Engineer: What is the target, and where does the binder sit?

Analyst: It is a bacterial protein containing a metallo-beta-lactamase domain. The site is a set of strands and neighbouring loops, where a 68-residue minibinder pairs one of its own strands with the target's first. All structures and binding outcomes here are predictions from modelled complexes, not measurements.

Engineer: The target sequence is: MVVMTHLHRDHVGWNLSAQGTKFVPTFPNARYWMSETDWKACHDADVQPARFPNAPSCVWPLEQLGLIEFMRGEHAITRELTAVPTPGHTPGHVSILITSGNERALVLGDAAHSPVQIENPDWVSRADMDPDLTRQTRRALIERLDREQILVAAGHFEAPGFGRIVRLEGRRYWRGL

The starting binder is: RRLRLFSRGVDRERRRRYARSAFPDESDDELDALNPLVIVVDDLSVVIVGGVVVVAPLSDDELRRLRR

Would R2F with L37F leave binding unaffected?

Analyst: No, predicted binding drops sharply. The binder's loop residue Arg2 only grazes target Ser100 and Glu103, while Leu37, on strand 2, rests against target Ala153, Gly161 and Phe162. The mutant has no reliable placement. A ring may be too bulky at position 37, but the two mutations aren't tested separately.

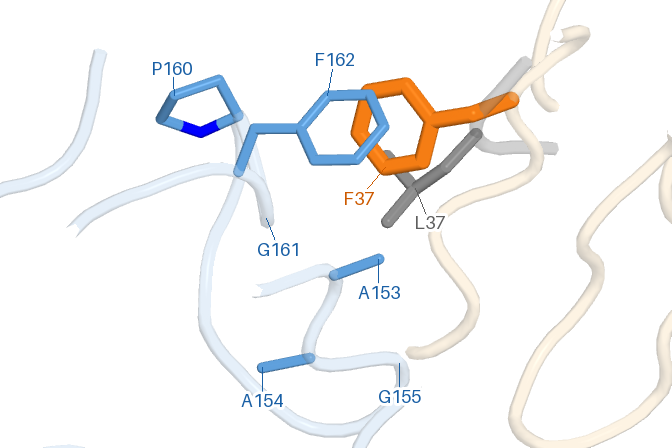
L37F beside target Ala153, Gly161 and Phe162, with the old side chain gray, the new one orange and target residues blue. In every panel, a dashed line is a polar contact in that particular model; the text follows the consensus of the predictions, so the two can differ.

Engineer: Suppose I say L5K impairs recognition. True?

Analyst: True, and severely, in the prediction. Leu5, on binder strand 1, lies against target Leu151 and Phe162. With lysine, no convincing complex forms, probably because a charge suits that greasy patch poorly.

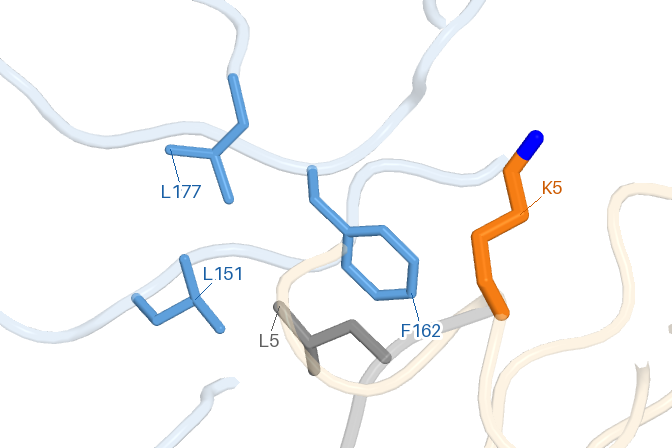
L5K laid onto the earlier design's pose, near target Leu151, Phe162 and Leu177.

Engineer: Does S7T make this a weaker binder?

Analyst: Yes, it is predicted to be far weaker. The binder's loop residue Ser7 hydrogen-bonds to the backbone of target Pro160 and touches Phe162. Threonine keeps the hydroxyl, yet the binder's position becomes uncertain. Its extra methyl may crowd the loop.

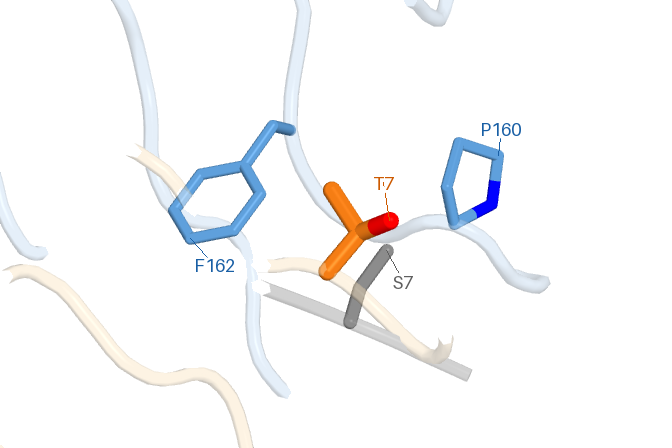
S7T beside target Pro160 and Phe162.

Engineer: In the model, does I48M tighten or loosen the complex?

Analyst: It greatly loosens the modelled complex. Ile48, on binder strand 3, sits against target Val107, and the mutant finds no dependable fit. Both side chains are hydrophobic, so isoleucine's branched, strand-friendly shape may be what matters.

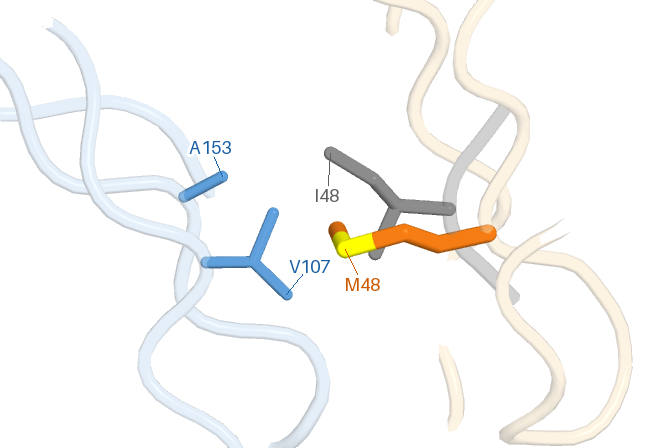
I48M near target Val107 and Ala153.

Engineer: Is binding unaffected by L5R together with I39V?

Analyst: No, computed binding falls steeply, with no clear docking arrangement. Binder Leu5 and Ile39, the latter on strand 2, both touch target Phe162. Arginine brings charge, as lysine does, and valine shortens the hydrophobic reach. Either or both could be responsible.

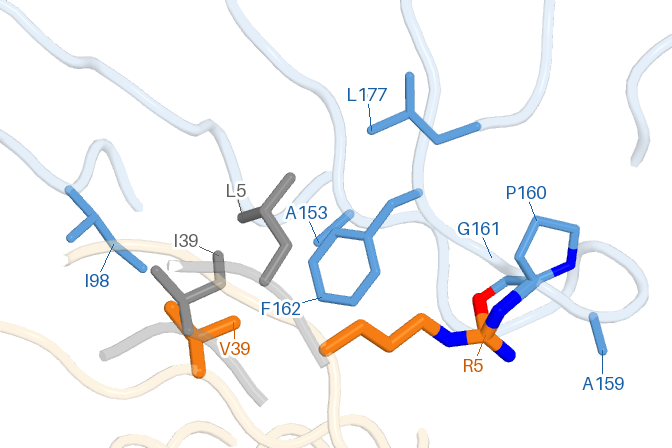
L5R and I39V near target Ile98, Ala153, Phe162 and Leu177.

Engineer: L3K would impair recognition: true or false?

Analyst: True, predicted recognition is far worse. The binder's loop residue Leu3 nestles against target Ser100, Glu103, Arg104 and Ala105, and its backbone hydrogen-bonds to Glu103. The mutant can't be placed with confidence, suggesting that a positive charge near that glutamate doesn't replace leucine's fit.

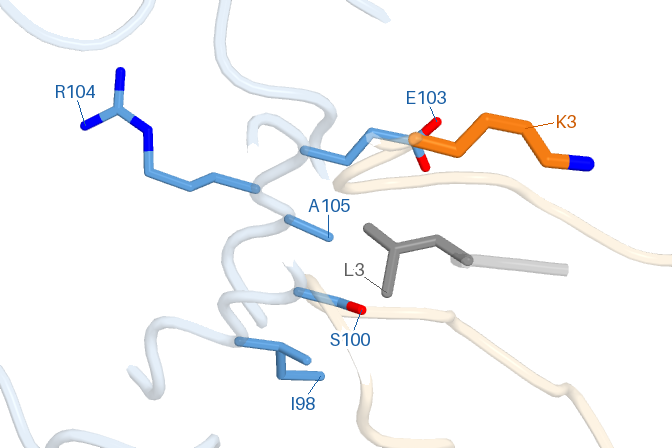
L3K laid onto the earlier design's pose, near target Ser100, Glu103, Arg104 and Ala105.

Engineer: Does V46M weaken the binder?

Analyst: Yes, expected binding is much weaker. Val46, on binder strand 3, meets target Ile98. Methionine leaves the binding mode unresolved, perhaps because it is too long and flexible for this spot.

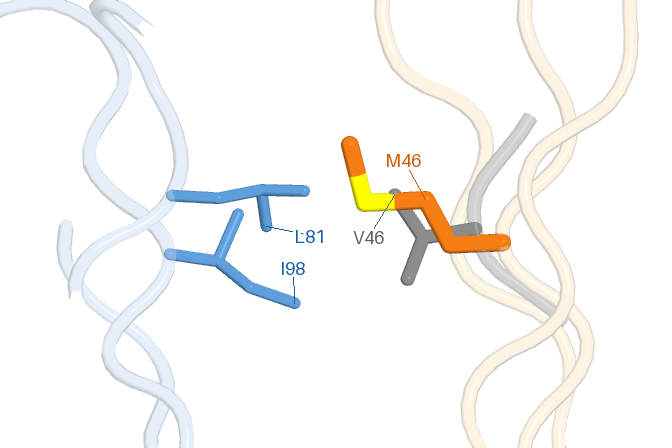
V46M near target Leu81 and Ile98.

Engineer: Does S45A with G51Q tighten or loosen the complex?

Analyst: The pair tightens the modelled complex, and this mutant replaces the start as the best design so far. Binder position 45, on strand 3, has no lasting target contact either way. In a binder loop, Gly51 makes backbone hydrogen bonds to target Thr5 and His11. Gln51 keeps those to Thr5, adds bonds to target His6 and the backbones of His6 and His8, and leans on His6 and His11. Binder Leu3 loses touch with target Ser100. Glutamine's amide plausibly suits this polar loop, but neither mutation alone can take the credit.

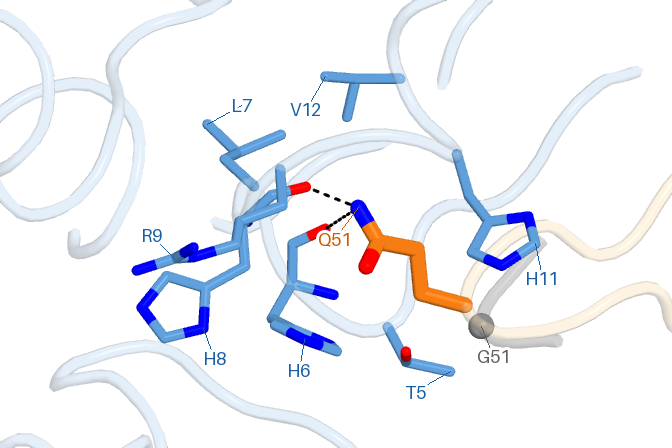
G51Q beside target Thr5, His6, His8 and His11.

Engineer: Would L5D leave binding as it is?

Analyst: No, predicted binding drops heavily. Leucine's contacts with target Leu151 and Phe162 give way to an uncertain placement. Charges of both signs fare badly at binder position 5, which points to a need for nonpolar packing.

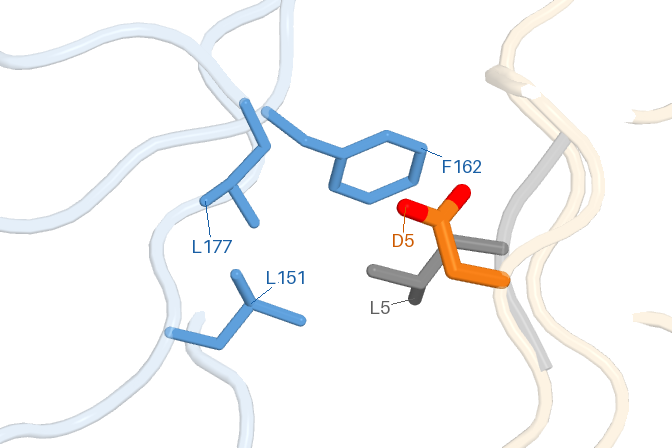
L5D near target Leu151, Phe162 and Leu177.

Engineer: Is it fair to say A22E impairs recognition?

Analyst: Yes, the predicted loss is large. Ala22, on binder helix 1, just brushes target Phe27, while glutamate holds no stable contact. The binder shifts: its Phe23 leaves target Trp14 and Phe27, and its Leu34 leaves Trp14, although Leu3 regains target Ser100. A charge beside this aromatic patch may dislodge the neighbouring packing.

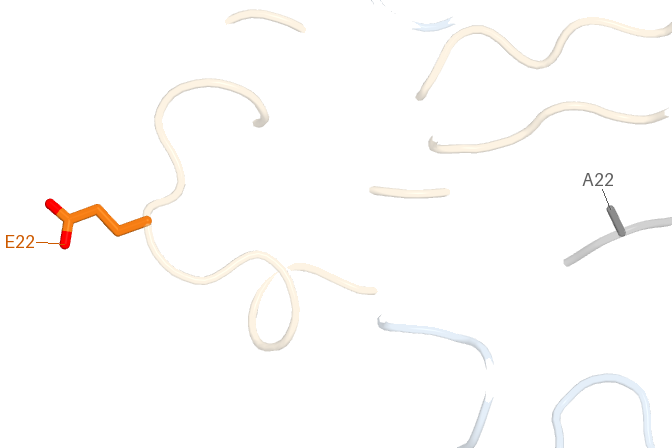
A22E with the old binder laid onto the new pose and no target residue close enough to draw.

Engineer: Does E26F make it a weaker binder?

Analyst: No, a stronger one by prediction, so it joins the best design so far. Neither glutamate nor phenylalanine at this binder loop position touches the target consistently, so the contacts don't explain the gain.

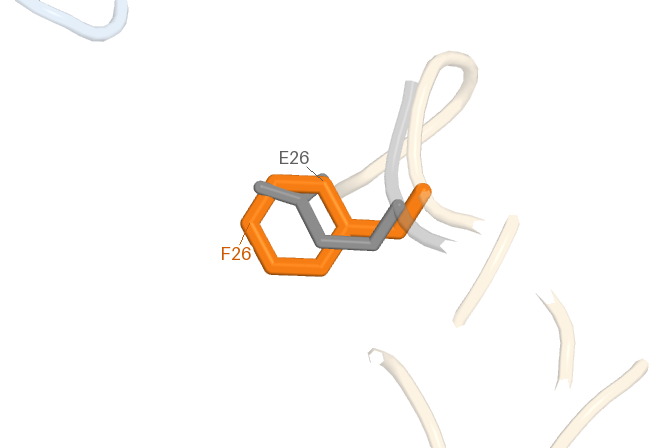
E26F, with no target residue close enough to draw.

Engineer: Does S21A tighten or loosen the complex?

Analyst: It tightens the computed complex and is carried forward. Position 21, on binder helix 1, makes no persistent target contact before or after, though binder Asp42 now rests against target Glu80. Alanine may stabilize the helix, but that is an inference.

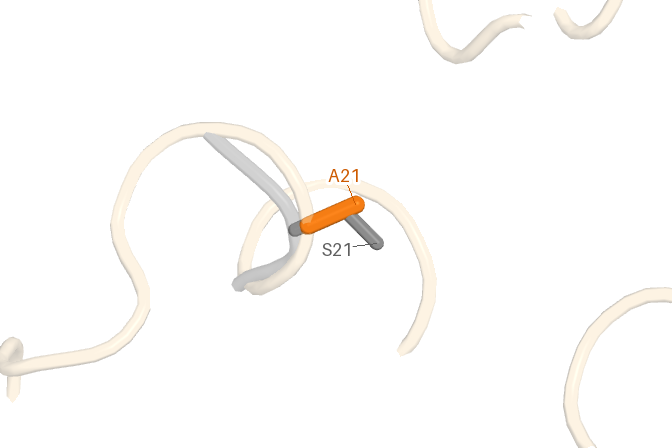
S21A, with no target residue near enough to show.

Engineer: Is it true that the reversion Q51G leaves binding unaffected?

Analyst: Yes, predicted binding is essentially the same, and Gln51 stays. In the best design so far, this binder glutamine touches target His6 and Asp10. Glycine gives those up, keeps the backbone bonds to target Thr5 and regains one to His11, while binder Val53 picks up target Val107. The glutamine side chain therefore seems dispensable in this setting.

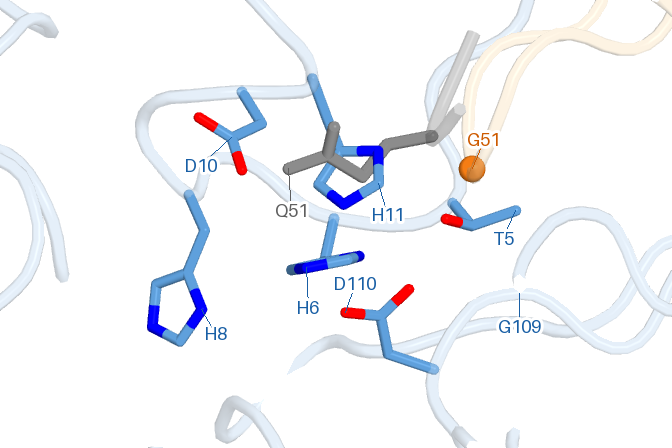
Q51G beside target Thr5, His6, Asp10 and His11.

Engineer: Suppose I say L3K impairs recognition in the best design so far. True?

Analyst: True, predicted recognition is worse. Binder Lys3 still touches target Glu103, but loses leucine's backbone bond to it and the packing against Arg104 and Ala105. Binder Arg2 also loses its contacts with target Ser100, Gly101 and Glu103. Leucine again appears to seat this loop better.

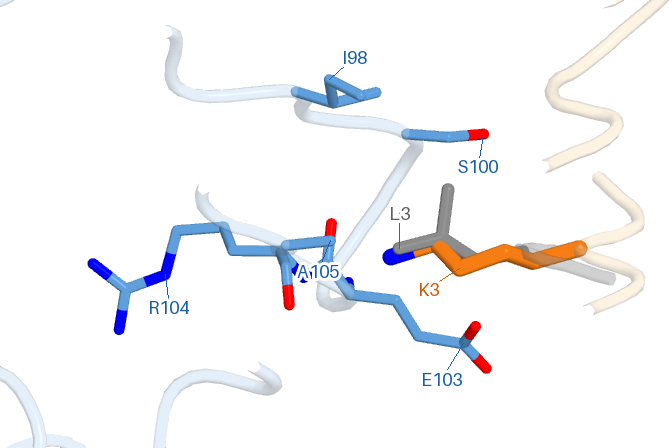
L3K near target Ser100, Glu103, Arg104 and Ala105.

Engineer: Does E62D weaken the binder?

Analyst: No, expected binding is about unchanged, and the mutation isn't kept. Neither acidic side chain, on binder helix 3, holds a target contact. Binder Arg2 loses the same contacts as with L3K, which suggests that the L3K penalty comes mainly from position 3 itself.

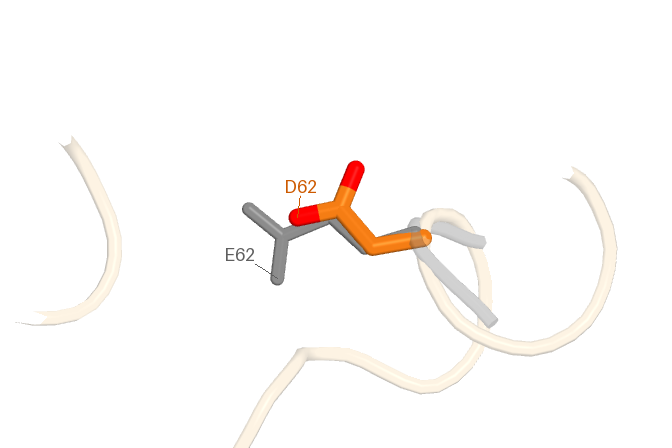
E62D, with no target residue close enough to draw.

Engineer: Does V10S tighten or loosen the complex?

Analyst: Neither; modelled binding is about the same, so valine stays. This binder loop position has no regular target contact in either form. Binder Leu44 gains contact with target Glu80, and Gln51 bonds to the backbone of target Arg9, without evident benefit.

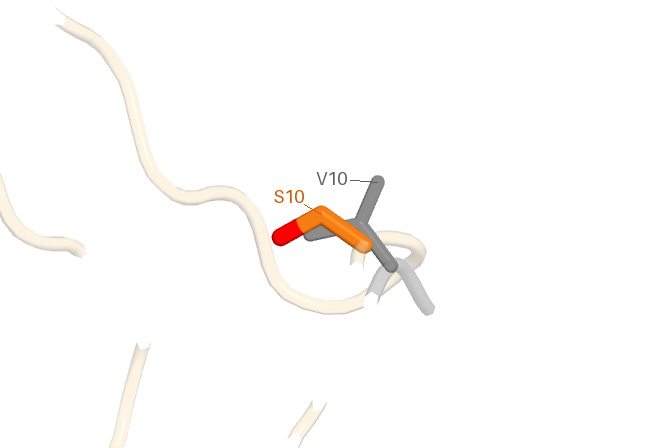
V10S, with no target residue near enough to show.

Engineer: Which design is best overall?

Analyst: The one carrying S21A, E26F, S45A and G51Q. It is predicted to bind far better than the start, with a confidently modelled interface. Its sequence is: RRLRLFSRGVDRERRRRYARAAFPDFSDDELDALNPLVIVVDDLAVVIVGQVVVVAPLSDDELRRLRR

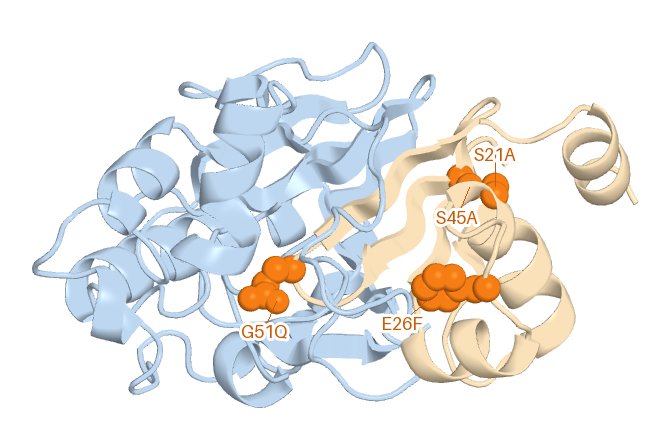
The whole final complex, with the target pale blue, the binder pale orange and side chains that differ from the start as orange spheres.

Engineer: What does this target want from a binder?

Analyst: The predictions favor closely fitting aliphatic side chains: binder Leu5, Leu37 and Ile39 around target Phe162, Val41 and Val46 on target Ile98, Ile48 on target Val107, and Leu3 against target Glu103 to Ala105. Binder Phe23 adds an aromatic contact with target Phe27.

The favored design also uses backbone hydrogen bonds, from binder positions 51, 53 and 55 to target Thr5, Val3 and Met1, with either glutamine or glycine serving at 51. A small Ser7 sits beside target Pro160, while binder Arg8 bonds to the backbone of that target loop. Away from direct contact, binder Ala21 and Phe26 help for uncertain reasons.

The predictions disfavor lysine at binder position 3, charge at 5 and glutamate at 22. They also warn against seemingly mild swaps, namely threonine at 7 and methionine at 46 or 48, where shape appears to matter as much as chemistry.